# A nanobody on the helix and strand of a universal stress protein

The surface this nanobody covered combined a stretch of helix, a neighbouring strand and, off to one side, the acidic end of another helix. It belonged to a universal stress protein from Nocardioides. All structures and binding effects described here were computed, and none was measured.

Target sequence: MTVITGTDGSERAERAVTTAAGVALALGQPLVVVTVHREFGGETFGRLDEEQLMHPSEHAGAIANQSARRVVEEFPGLVAEGRAYAGKPAEGLLLAAADVDASLIVVGNRRVQGAGRVLGSIASEVTRQAPCDVYIAHTQE

Starting nanobody: QVQLVESGGGLVQAGGSLRLSCAASGFTVSSYNMYWYRQAPGKEREWVAAIWSDTGSTEYADSVKGRFTISRDNAKNTVYLQMNSLKPEDTAVYYCYVLVRRAYWGQGTQVTVSA

Backbone model:
């Protein structure tokens, strides 16, 4: 059984990864950190800096692996890895969950000003379609 | 059946070198991220090194960076850990790890580094 979470490298996403790491360790299960990317007709693209010379899947993989490395060092005993998936964010998370027969998907919420919190589009879509339990992590500072 | 078999451990003096092997069967090593972990007596299991499936990019724990090298031989379906400049604190059982549909661990190979 495996815990899935996603990151785009942002501080908000990394807070959800930290929550997922704590849950995975407590369950005695591996963590997979997923970064989802887009691919345009099989061509690579990127911005003009050193990291943008990479294929989109390689860049996404680097983000996910860096996040997984951070949490394995922060949480002694945790087993974690990063993976890259192509597509839309929720679709990528669901594919990853199917690939590893996930027991849990951890997604962050999006804070909405006003009367309360609502699920963002990724969390809502994952919750609707997930083949397993979904944990909504609070990602507010 | 997915199986990982480690070998190459042993007793070595500080400053010495060892090369660990992880022979894999039941999956293709280049299709999955492959990892080395280690566990010293009385301590938590600790990540050591990783090799990324598509690119072959490698990552290392800070404690081993510059001394250890993970690599793979796709023709032999085998992953290696070259360990140089060994220190007594490297003493541990070393495990190969892969997540396919579920987690698989090798049986482990003992590395003992004497002062």
């Amino acid at each position: 059984m495996t815990v899935i979470t996603g990151t785009d490298g942002s501080e908000r996403a990394e807070r959800a990864v930290t929550t997922a790491a704590g849950v995975a360790l407590a369950l005695g299960q591996p963590l997979v950190v997923v970064t989802v990317h887009r691919e345009f007709g099989g061509e690579t693209f990127g911005r003009l800096d050193e990291e943008q010379l990479m294929h989109p899947s390689e860049h996404a993989g680097a983000i996910a692996n860096q996040s997984a490395r951070r949490v394995v060092e922060e949480f002694p005993g945790l087993v974690a890895e990063g993976r890259a998936y192509a597509g839309k964010p929720a679709e990528g998370l669901l594919l990853a969950a199917a690939d590893v027969d996930a027991s849990l998907i951890v997604v962050g919420n999006r804070r909405v000003q006003g009367a309360g919190r609502v699920l963002g589009s990724i969390a809502s879509e994952v919750t609707r379609q997930a083949p397993c339990d979904v944990y909504i992590a609070h990602t507010q500072e | 059946q997915v199986q990982l078999v480690e070998s190459g451990g042993g007793l070595v003096q500080a400053g010495g070198s060892l090369r660990l092997s992880c022979a894999a069967s039941g999956f293709t090593v280049s299709s999955y991220n492959m990892y080395w972990y280690r566990q010293a007596p009385g301590k938590e299991r600790e990540w050591v090194a990783a090799i990324w499936s598509d690119t072959g990019s490698t990552e290392y724990a800070d404690s081993v960076k510059g001394r250890f090298t993970i690599s793979r031989d796709n023709a032999k379906n085998t992953v290696y850990l070259q360990m140089n400049s060994l220190k007594p604190e490297d003493t541990a059982v070393y495990y190969c790890y892969v997540l396919v549909r579920r987690a698989y661990w090798g049986q482990g190979t003992q590395v003992t580094v004497s002062a």

Residues are numbered sequentially along each chain, not by an antibody scheme. At each step a script edited the parent, meaning the best design up to that point.

In the starting model, the binder's CDR2 and framework Trp47 lay along the target helix running through Glu58, Asn65 and Val72. Its Tyr37, Tyr97 and Trp105 gathered around target Val79, while its Asn33, Tyr35 and Leu99 met target Glu81.

## The CDR3 and CDR2 loops

The first step was Val100→Arg in CDR3, and relative to the parent, predicted binding deteriorated. Both side chains only grazed the target's Arg83, Asp99 and Val100, and binder Arg45 lost touch with target Val79. Arginine found no salt bridge, and its charge may have been unwelcome near Arg83. The edit was dropped.

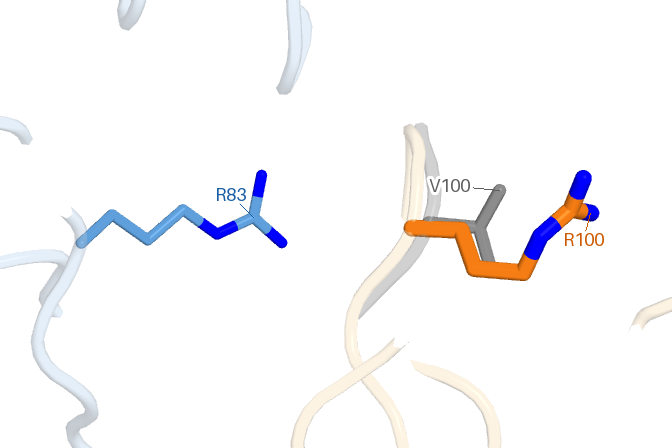
Val100→Arg near target Arg83, with the old side chain in gray, the new one in orange and target residues in blue. Throughout, dashed lines are the polar contacts of just the one model drawn; a bond that most other predictions lack is treated as absent in the text.

Judged against the parent, Ser57→Lys in CDR2 improved modelled binding. Neither residue held a lasting contact with the target. Elsewhere, binder Trp52 gained contact with target Ala62, and binder Arg45 again left Val79. A lysine might suit this generally acidic target from a distance, but the contacts did not establish the cause. Lys57 was carried forward.

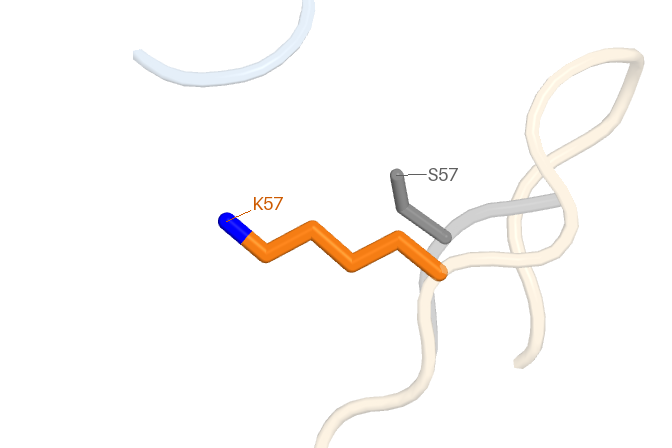
Ser57→Lys, with no target residue near enough to draw.

Arg101→Lys in CDR3 left the binder with about the same predicted affinity. Lysine preserved the hydrogen bond to the backbone of target Ala98 and added a salt bridge with target Asp101. Either positive side chain seemed to suit this acidic helix end, and the parent kept its arginine.

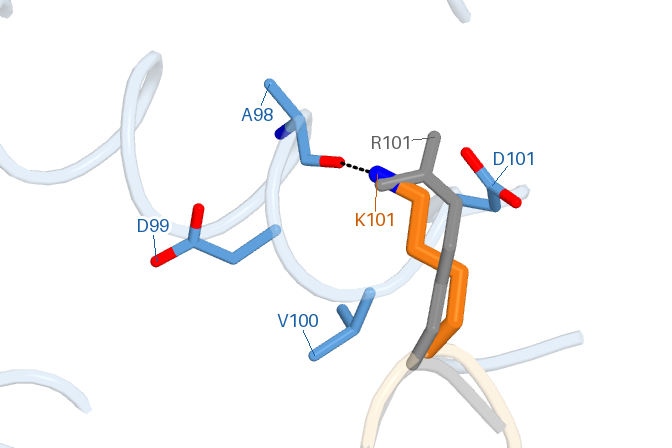
Arg101→Lys beside target Ala98, Asp99, Val100 and Asp101.

## Around the strand and its flanks

With Tyr97→Phe, predicted binding fell sharply. The tyrosine had rested against target Val79, but the variant could not be placed reliably on the target. Only a hydroxyl had been removed, which suggested that it mattered, although no hydrogen bond to the target accounted for this. Tyr97 stayed.

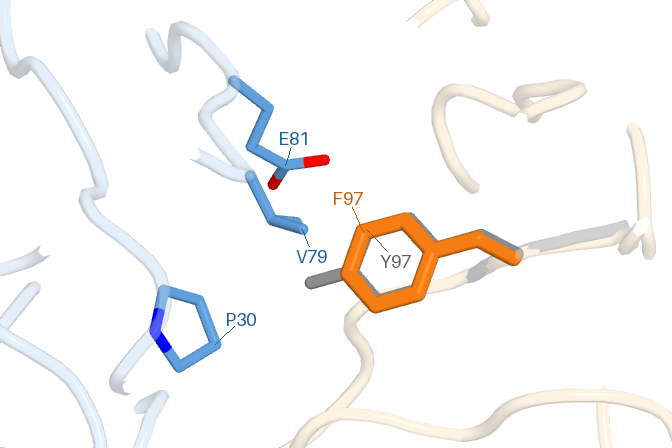
Tyr97→Phe among target Pro30, Val79 and Glu81.

Val100→Ile made no real difference to computed binding. The larger side chain skimmed the target's Arg83, Asp99 and Val100 just as valine had. There was apparently room for an extra carbon but little for it to grip, and the edit was not kept.

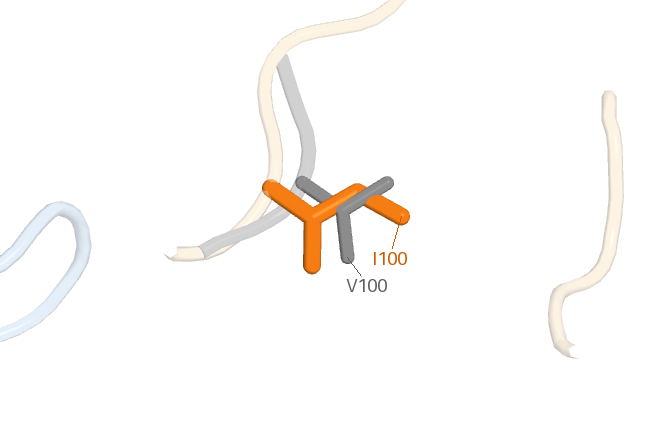
Val100→Ile, with no target residue close enough to be shown.

Leu99→Ile was predicted to leave the binder holding far less tightly. Leucine had nestled against the target's Glu81 and Val100 while its backbone hydrogen-bonded to target Arg83. With isoleucine, no dependable binding arrangement emerged. Branching closer to the backbone may have made the fit less favorable, and leucine was retained.

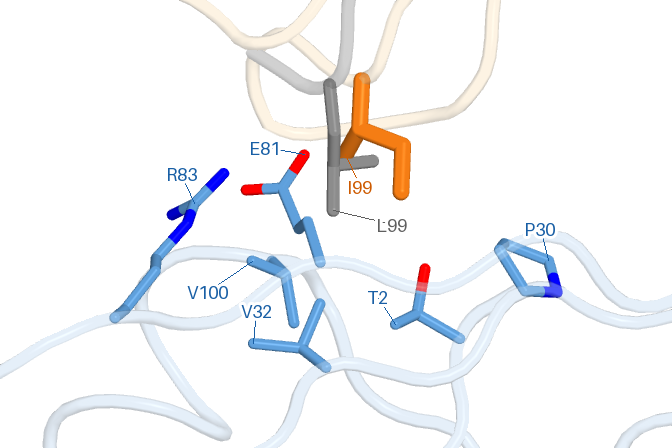
Leu99→Ile amid target Pro30, Val32, Glu81, Arg83 and Val100.

Next came Tyr32→Leu in CDR1, and modelled binding dropped steeply. Tyrosine had only brushed target Arg83, yet the variant had no convincing position on the target. So faint a contact did not explain the loss; the tyrosine may have supported the binder's own loops. It remained in place.

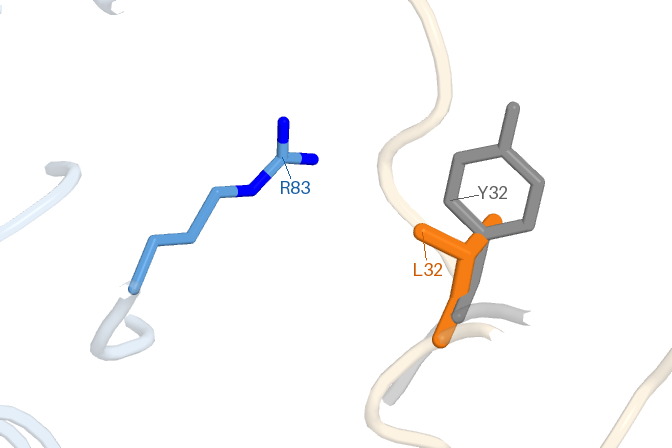
Tyr32→Leu next to target Arg83.

Together, Tyr32→Phe, Tyr97→Asp, Leu99→Val and Arg101→Lys greatly diminished predicted binding, and the model settled on no trustworthy complex. Aspartate put a charge where a ring had covered target Val79, and valine shortened the side chain facing target Glu81 and Val100. Either could have hurt, but the step isolated neither, and the set was discarded.

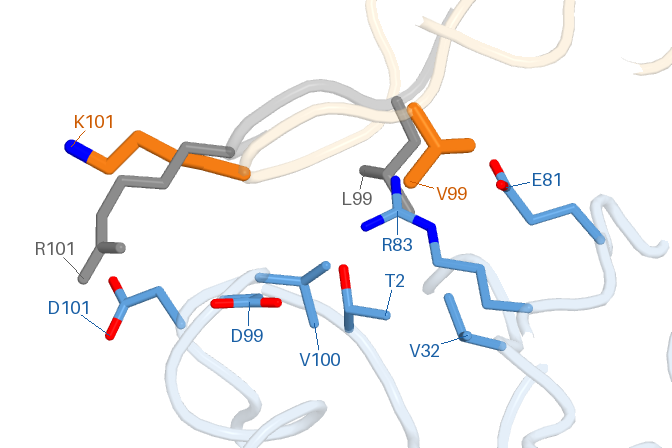
Leu99→Val and Arg101→Lys laid onto the parent's pose, near target Glu81, Arg83, Asp99, Val100 and Asp101.

Tyr97→Leu left the binder with a much weaker expected hold. Leucine is a natural hydrophobic partner for target Val79, yet the variant's placement was uncertain. Taken with the phenylalanine result, this implied that hydrophobicity alone was insufficient here. The parent kept Tyr97.

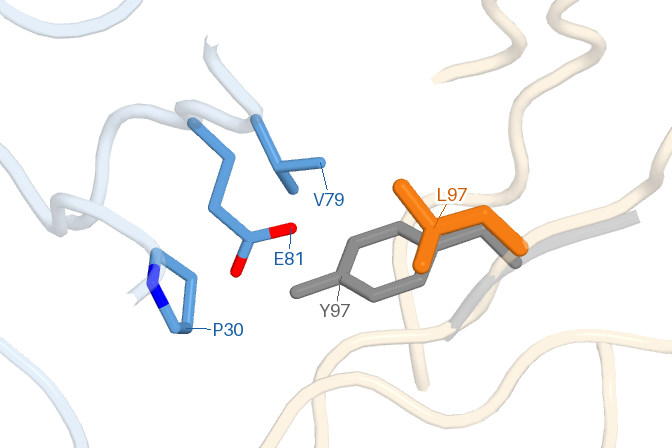
Tyr97→Leu facing target Pro30, Val79 and Glu81.

## Where the strand meets the helix

The next step combined Thr55→Asp, Leu99→Phe, Val100→Arg and Arg101→Lys, and predicted binding deteriorated severely. No credible complex was found. Aspartate could have repelled target Glu58, which the threonine had touched, and phenylalanine could have crowded leucine's site. Arginine at binder position 100 had also been unfavorable alone. The blame could not be divided, and none was kept.

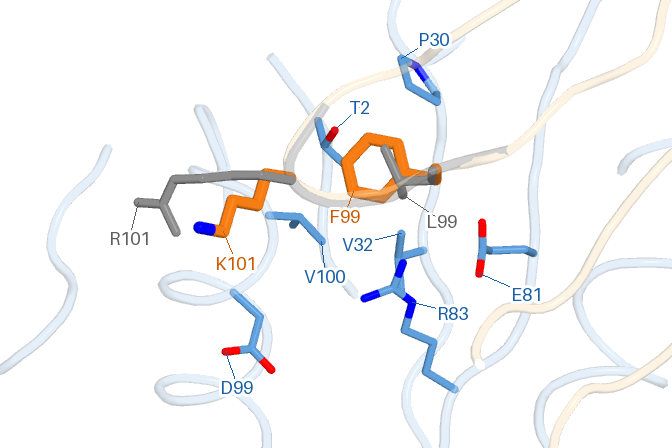
Leu99→Phe and Arg101→Lys overlaid on the parent's pose, with target Pro30, Val32, Glu81, Arg83, Asp99 and Val100.

Judged against the parent, Tyr32→Asp, Tyr35→Arg, Trp52→Gln and Val100→Gln gave far poorer computed binding. The variant lacked a reliable docking position. Polar side chains had replaced the binder's rings against target Glu81 and against target Ala62 and Asn65, along with the sensitive Tyr32. Losing that aromatic surface was one possible cause, and the parent stood.

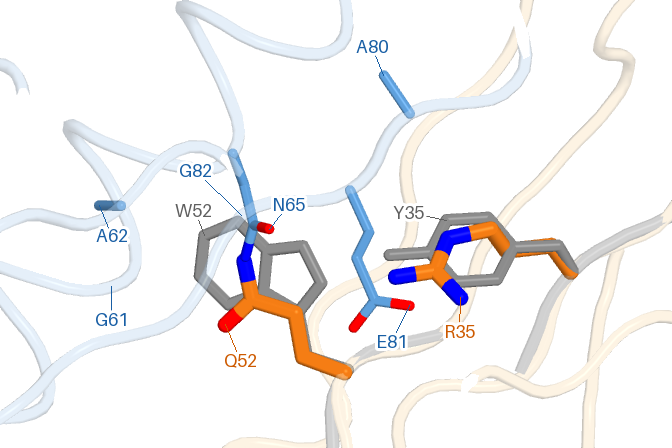
Tyr35→Arg and Trp52→Gln superimposed on the parent's pose, near target Ala62, Asn65, Glu81 and Gly82.

Tyr35→Phe left the binder with a tighter predicted grip. The ring still leaned on target Glu81, and binder Asn33 regained a hydrogen bond to that glutamate, one also seen in the starting model. Removing the hydroxyl may have let the asparagine approach more easily. Phe35 joined Lys57 in the new parent.

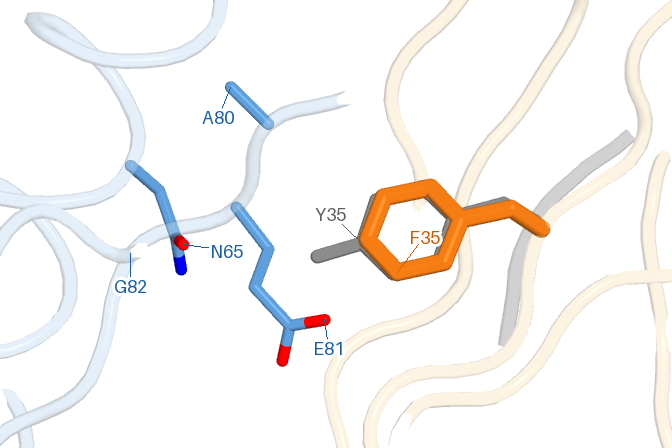
Tyr35→Phe beside target Asn65, Ala80, Glu81 and Gly82.

With Phe35→Thr, Thr55→Tyr, Val100→Ile and Arg101→Lys, modelled binding improved. Thr35 gave up steady contact with the target, so a ring there appeared dispensable. Tyr55 took over the contact with target Glu58, and Ile100 stayed peripheral. Lys101 kept the bond to the backbone of target Ala98 and lay against target Asp99 and Asp101, though without the salt bridge that arginine made in this parent.

The edits at 100 and 101 had each been neutral earlier, which pointed toward positions 35 and 55, but neither could be credited alone. All four were carried forward.

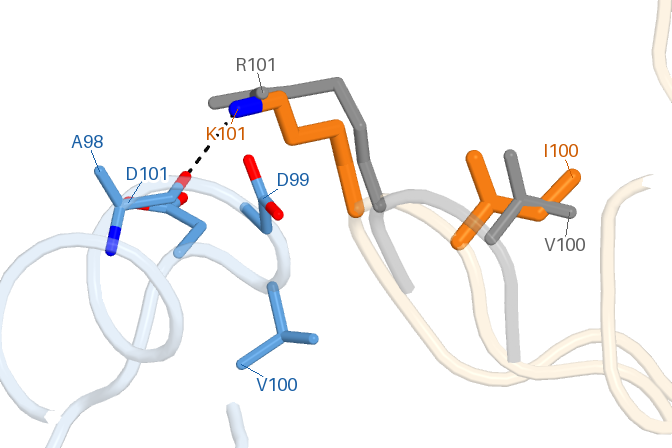
Arg101→Lys and Val100→Ile near target Ala98, Asp99, Val100 and Asp101.

Trp52→Tyr brought essentially no change in predicted binding. Tryptophan had spanned target Gly61, Ala62 and Asn65, whereas the smaller ring reached only Asn65. Meanwhile binder Tyr55 gained a hydrogen bond to target His55, and binder Glu59 met target Arg69, perhaps making up the difference. Trp52 stayed.

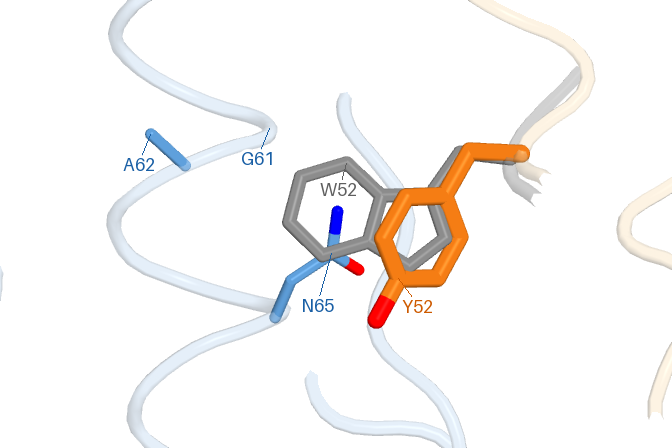
Trp52→Tyr against target Gly61, Ala62 and Asn65.

Tyr32→Phe, Asn33→Tyr, Leu99→Ile and Ile100→Val were together expected to leave binding much weaker. Asn33 had hydrogen-bonded to target Glu81 and the backbone of Gly82. Tyrosine lost those bonds, touching Glu81 and bonding to target Asn65 instead. Ile99 preserved leucine's contacts and added target Pro30, binder Arg45 returned to target Val79, and binder positions 32 and 100 remained marginal.

The lost bonds to the strand were a plausible cause, but Leu99→Ile had been costly by itself, so Tyr33 could not be singled out. The edits were dropped.

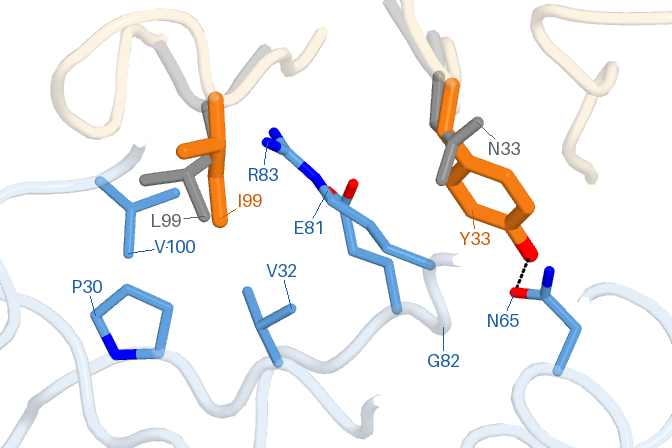
Leu99→Ile and Asn33→Tyr with target Pro30, Asn65, Glu81, Gly82, Arg83 and Val100.

## The interface as a whole

The best design carried Tyr35→Thr, Thr55→Tyr, Ser57→Lys, Val100→Ile and Arg101→Lys. It was predicted to bind far better than the start, with a confidently modelled interface.

Final nanobody: QVQLVESGGGLVQAGGSLRLSCAASGFTVSSYNMTWYRQAPGKEREWVAAIWSDYGKTEYADSVKGRFTISRDNAKNTVYLQMNSLKPEDTAVYYCYVLIKRAYWGQGTQVTVSA

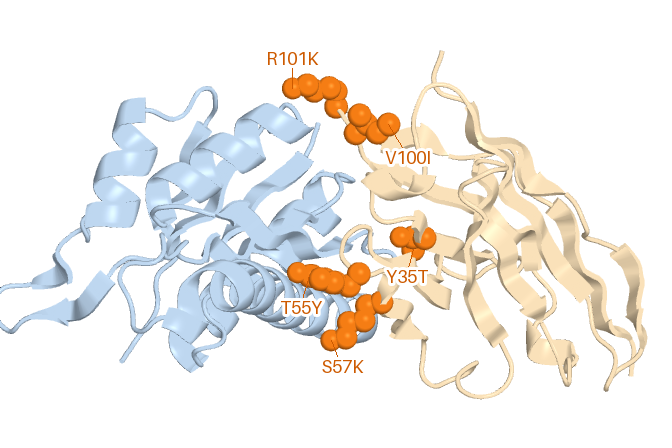
The final complex, with the target in pale blue, the binder in pale orange and side chains that differ from the start as orange spheres.

The predictions favored preserving the grip on the target's strand and the adjoining Val79. That meant tyrosine at binder position 97 and leucine at 99, where even close substitutes were costly. Binder Tyr37 and Trp105 also covered Val79, and Asn33 bonded to Glu81 and Gly82, though none of these was varied alone. Binder Tyr32 was worth keeping despite its faint contact.

Along the target helix, the favored designs offered aromatic side chains: Trp47, tryptophan or tyrosine at 52 and, with less certainty, tyrosine at 55. They also had lysine at 57, phenylalanine or threonine at 35, and either positive residue at 101 facing the acidic helix end. Binder position 100 accepted valine or isoleucine. The changes to avoid were arginine there, leucine at 32 and replacements for Tyr97 or Leu99, however conservative they looked.